Substitutions in a minibinder against a DUF309 protein

The surface covered by this binder was almost entirely helical. It belonged to a DUF309 domain-containing protein from Ignavibacteria, and it offered a patch of aromatic and aliphatic side chains, some acidic residues and a lysine-rich stretch.

Target sequence: MFKQIEEGVKLFNEHDFFAAHDFFENLWMNAESSDRLFFQGMLQISVGGYHLLNQNYKGSLSQYKKGTEKLTNYLPDYKGIQLDILLQKIDNIIQDLEIYFSQGKIEITSNKIPKIEKI

Starting minibinder, 65 residues: MPPAREGDRRILFLPLPGFDPDATEEALARRVAALAAAQGYEVEYFYGDDDDPSVNAVVRPLRRQ

The binder met this surface with three strands and nearby loops. Each step applied substitutions to the running best, initially the starting design. All structures and binding outcomes here came from computation, and none was measured.

1. The first step was F13Y/P15E/Y47F. On binder strand 1, F13 lay against target K58, G59 and S62, while P15 had no lasting contact. On strand 2, Y47 only grazed target H21, E25, L43 and V47. Together, the substitutions gave a greatly improved predicted affinity, and the variant became the running best. Y13 kept the same neighbours, E15 formed a salt bridge with target K58, and F47 settled against target H21 and V47. Charge pairing and better nonpolar packing may both have helped, but their shares could not be separated.

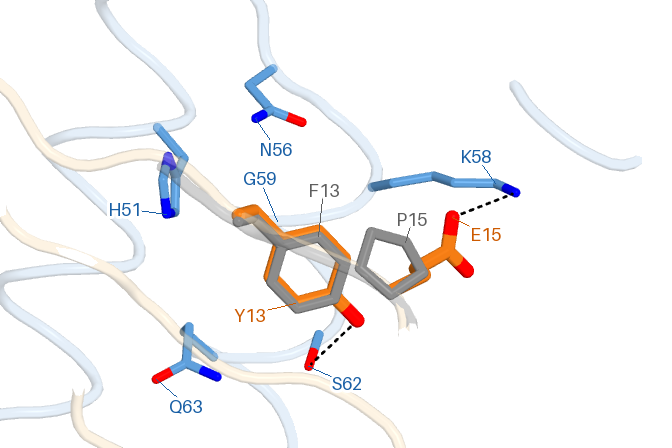
F13Y/P15E near target K58, G59 and S62, with old side chains in gray, new ones in orange and target residues in blue. Here and below, any dashes link polar atoms that lie close in one sampled model; the text counts only contacts that most of the models share.

2. R9K/S54H changed a loop arginine that rested on target F18 and a strand 3 serine that skimmed target S62 and K66. Modelled binding trailed that of the running best. K9 still met F18 and H54 brushed target K58, but binder N56 lost a hydrogen bond to target Q63, which may explain the drop.

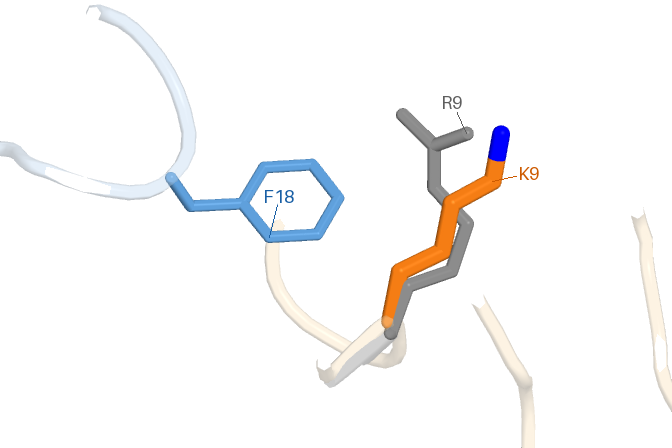
R9K beside target F18.

3. In I11L/Y45R, the original isoleucine sat among target F18, H21, V47, Y50 and H51, with a backbone hydrogen bond to Y50. The strand 2 tyrosine hydrogen-bonded to target H21 and E25. Binding after this pair was predicted to improve, and both substitutions were carried forward. L11 retained all those contacts except H51, while R45 formed salt bridges with target D22 and E25. A positive side chain plausibly suited these acids, although leucine may also have contributed.

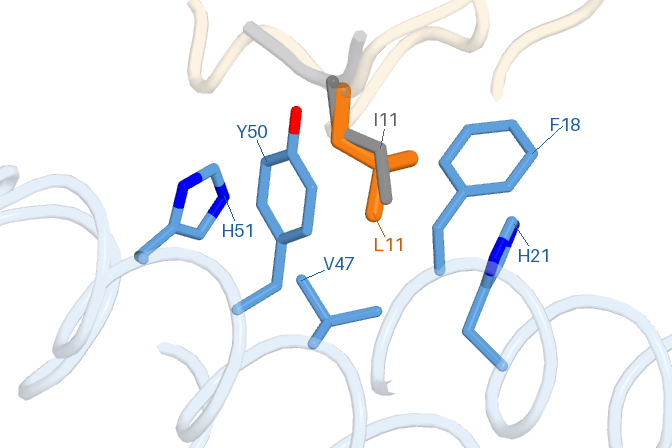
I11L among target F18, H21, V47, Y50 and H51.

4. L11P/L12Q/F47M replaced the leucine in the target's aromatic patch, its neighbour that grazed target H51, and the ring lying on target H21, L43 and V47. Carrying these, the binder was expected to attach far less firmly. No reliable bound arrangement emerged, so there were no contacts to interpret. Proline lacks a backbone NH and fits strands poorly, which made it a reasonable suspect.

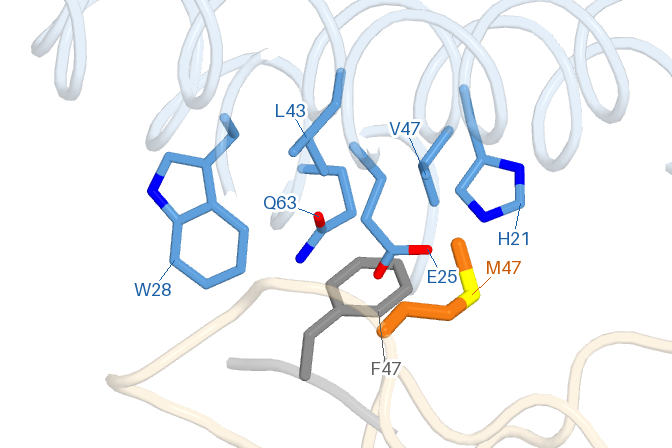
F47M with target H21, L43 and V47 nearby.

5. R10D/L11V altered adjacent strand 1 residues: R10, at the fringe of target F18 and Y50, and L11, seated against target F18, H21, V47 and Y50. The change sharply decreased computed affinity. D10 gained a hydrogen bond to Y50. V11 kept the backbone bond and touched target H51, but no longer reached H21 or V47. Valine may have been too short to fill the site.

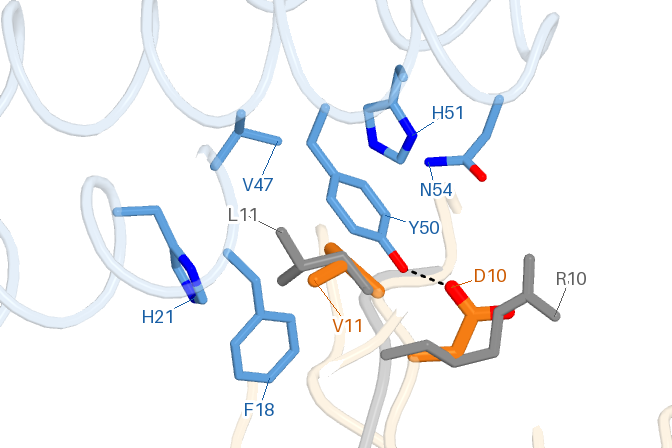
R10D/L11V facing target F18, H21, V47 and Y50.

6. R9Q/R45L exchanged the arginine on target F18 and the arginine paired with target D22 and E25. Adding these substitutions was predicted to make binding much weaker. The binder could not be placed with confidence. Leucine cannot pair with carboxylates, a likely cost, though the glutamine could have mattered too.

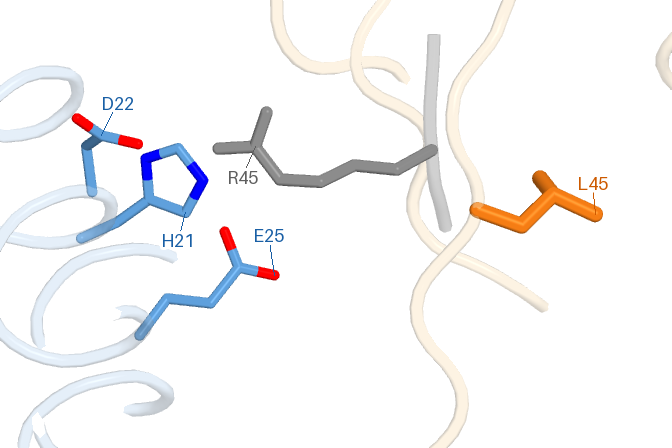
R45L opposite target H21, D22 and E25.

7. R10E/E15T/F47N involved the peripheral R10, the glutamate paired with target K58, and the ring on target H21, L43 and V47. Introduced into the binder, they lowered modelled affinity. E10 stayed peripheral, T15 lost the salt bridge, and N47 traded packing for a hydrogen bond to target E25. Binder S54 also gained a hydrogen bond to target K66, but the new polar contacts apparently did not repay the losses.

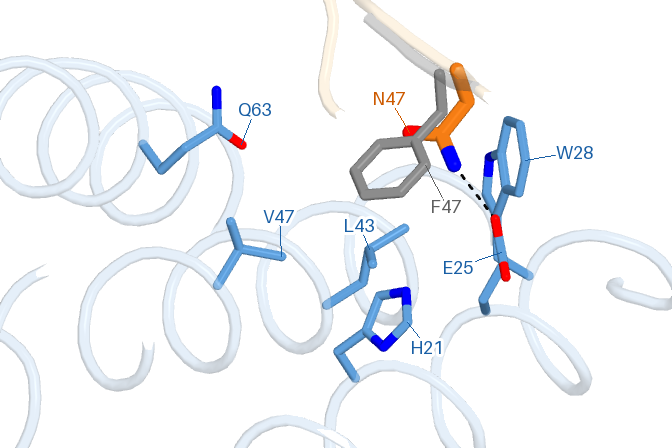
F47N near target H21, E25, L43 and V47.

8. L11F/F47V enlarged one binder side chain and shrank another, both of which had touched target H21 and V47. Predicted binding fell far behind that of the running best. F11 kept leucine's partners, whereas the new valine only skimmed target H21, E25, L43 and V47. Binder Y13, E15 and R45 also lost some packing, suggesting that the redistributed bulk had unsettled the wider interface.

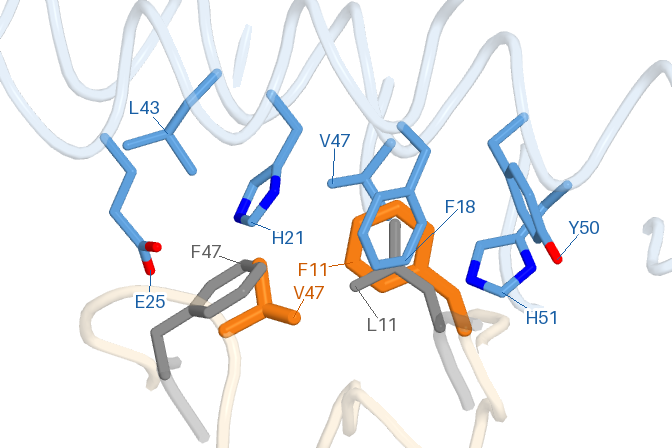
L11F/F47V with target F18, H21, L43, V47 and Y50.

9. R10W/L11T returned to the arginine bordering target F18 and Y50 and the leucine nestled against them. Binding after this step was computed to be reduced. W10 made only glancing contact. T11 hydrogen-bonded to target H21 and held on to Y50, but gave up packing against target F18, H21 and V47. A small polar residue seemed a poor match for this largely hydrophobic site.

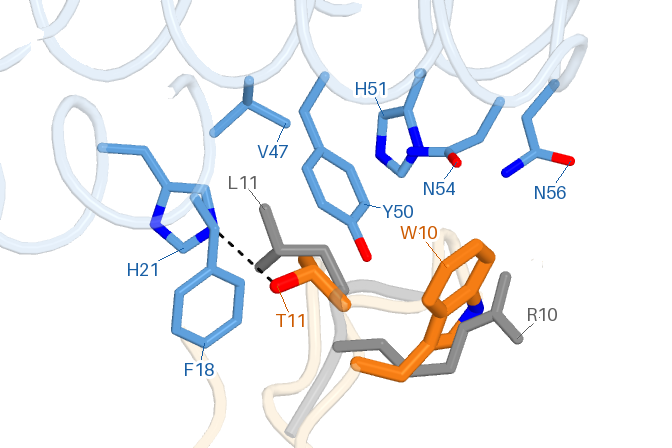
R10W/L11T around target F18, H21, Y50 and N54.

10. Y13N/F47W changed the tyrosine covering target H51, K58, G59 and S62 and the phenylalanine on target H21, L43 and V47. With this pair, the binder was expected to hold much less firmly. N13 scarcely reached the target, and W47 moved to target W28, L43 and Q44. Binder N56 lost its hydrogen bond to target H51. Either removing the ring at 13 or displacing the one at 47 could have been responsible.

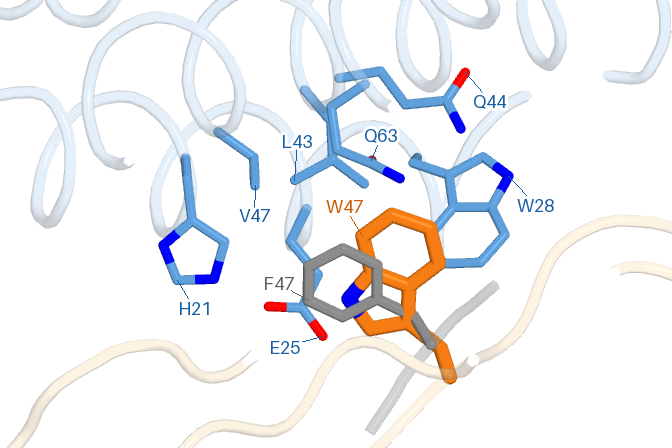
F47W among target H21, W28, L43, Q44 and V47.

11. P3I/Y13W replaced a loop proline with no persistent target contact and the tyrosine over target H51, K58, G59 and S62. The change increased predicted affinity, and this variant became the running best. I3 remained unengaged, while W13 covered the same residues as tyrosine. Glycine leaves room for a ring to lie close to a helix, so the broader indole probably fitted well over G59. An indirect effect of I3 could not be excluded.

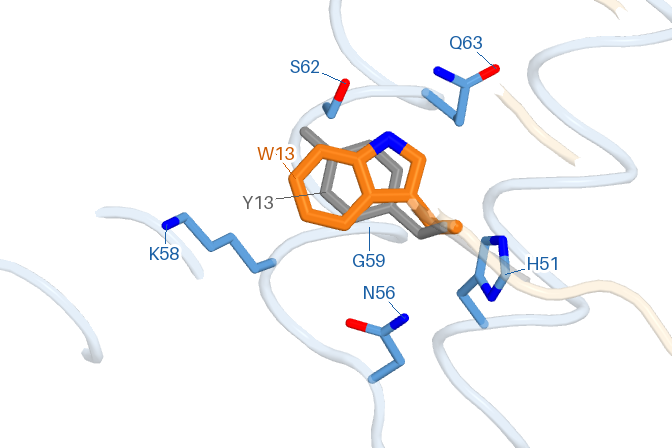
Y13W over target H51, K58, G59 and S62.

12. L11V/E15Q shortened the leucine on target F18, H21, V47 and Y50 and neutralized the partner of target K58. Adding the pair made modelled binding much weaker. As in step 5, V11 missed H21 and V47, and Q15 found no stable partner. Lost packing and lost charge pairing probably compounded each other.

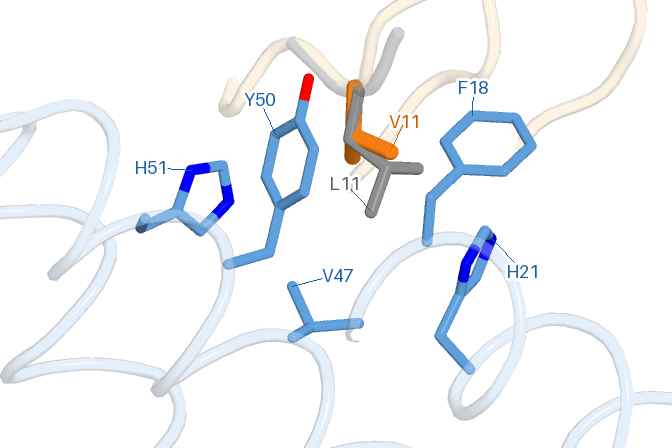
L11V beside target F18, H21, V47, Y50 and H51.

13. R5D/R10V/V58T affected a loop arginine without steady contact, the arginine skirting target F18 and Y50, and a strand 3 valine on F18. These gave a severely compromised computed affinity. The new residues' contacts resembled the old ones, although binder F47 slipped off target H21 and E25. A hydroxyl beside F18 may have been unfavorable, but the contacts did not clearly explain so large a loss.

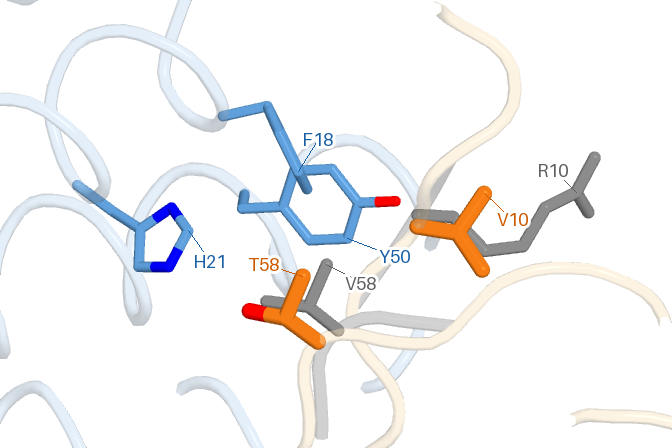
R10V/V58T near target F18, H21 and Y50.

14. R5D/D52G changed the same unengaged arginine and a loop aspartate that formed a salt bridge with target K66. The variant's predicted binding trailed the running best by a wide margin. Neither new residue held a target contact, and binder D49 lost a hydrogen bond to target Q44. Glycine removed the charge pair and may have loosened the loop. However, R5D had also been part of the large loss in step 13, so it could not be assumed harmless.

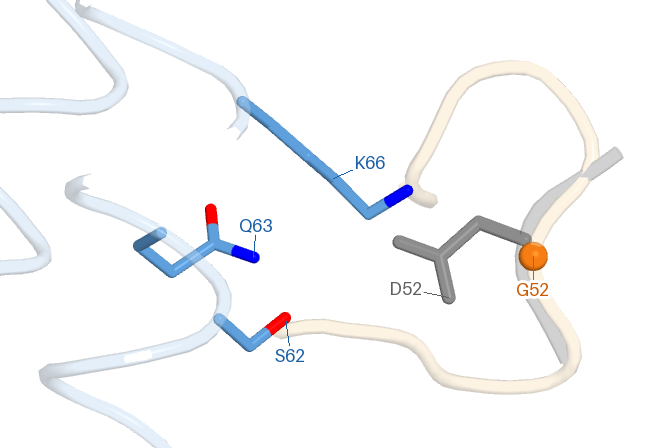
D52G next to target S62, Q63 and K66.

15. R9Y/L11R/W13E replaced the arginine on target F18, the leucine in the aromatic patch, and the tryptophan over target G59. Binding afterward was predicted to be greatly reduced. No dependable complex was obtained. Putting charges at positions that had supplied hydrophobic packing was a plausible cause, since burying a charge means stripping away its water.

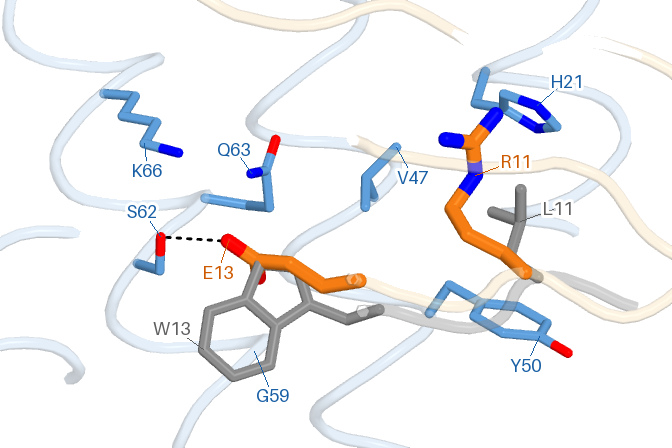
L11R/W13E with target H21, V47, Y50, G59 and S62.

16. M1P/R10V/N56V altered the binder's unengaged first residue, its peripheral R10, and a strand 3 asparagine hydrogen-bonded to target H51 and Q63. Carrying these, the binder was expected to attach less firmly. V56 leaned on target V47 and Q63 without those hydrogen bonds. Binder F47 lost its packing with target V47, and binder D49 its hydrogen bond to target Q40. The site appeared to prefer an amide, though N56V was never tested alone.

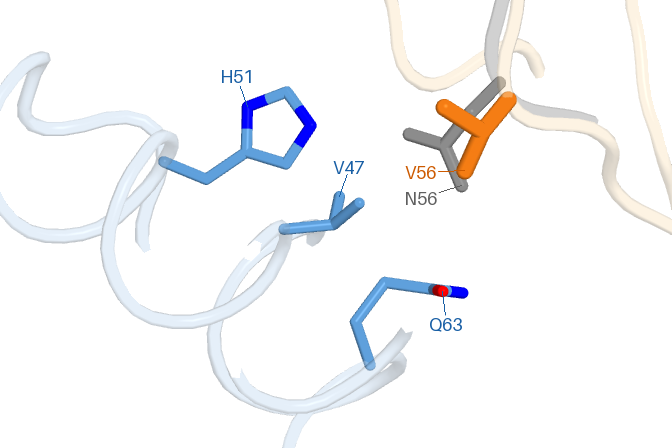
N56V near target V47, H51 and Q63.

The best design overall came from step 11 and carried P3I/I11L/F13W/P15E/Y45R/Y47F relative to the start. Its predicted binding was far better than that of the starting design, and its interface was modelled with confidence.

Final sequence: MPIAREGDRRLLWLELPGFDPDATEEALARRVAALAAAQGYEVERFFGDDDDPSVNAVVRPLRRQ

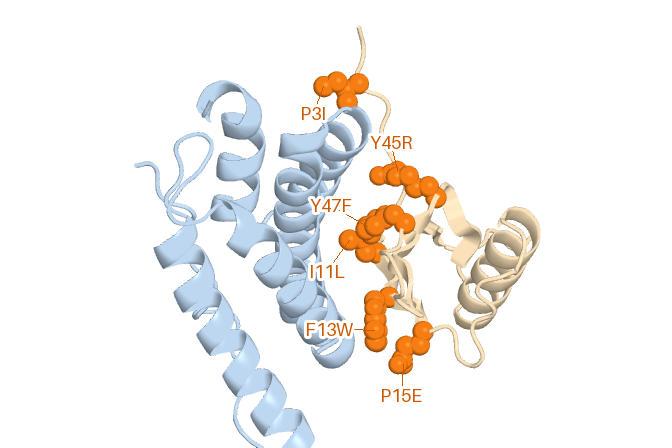
The whole final complex, with the target in pale blue, the binder in pale orange and side chains that differ from the start as orange spheres.

For this target, the predictions favored a hydrophobic core of well-matched size. Binder position 11 did best with leucine, which reached target F18, H21, V47 and Y50 while its backbone hydrogen-bonded to Y50. Position 13 favored a broad aromatic ring over target H51, K58, G59 and S62, and position 47 favored phenylalanine against target H21, L43 and V47. Binder R9 and V58 added cover on target F18.

Around that core, the predictions favored complementary charges: binder E15 opposite target K58, binder R45 opposite target D22 and E25, and binder D49 and D52 opposite target K70 and K66, respectively. An asparagine at binder position 56 supplied hydrogen bonds to target H51 and Q63.

Designs fared worse with proline or a short, polar, charged or aromatic residue at 11, without a ring at 13, with smaller or larger replacements for phenylalanine at 47, or with a salt bridge removed. Because substitutions always came in groups, these individual preferences remained inferences. The recurring trade to avoid was giving up core packing for a new hydrogen bond.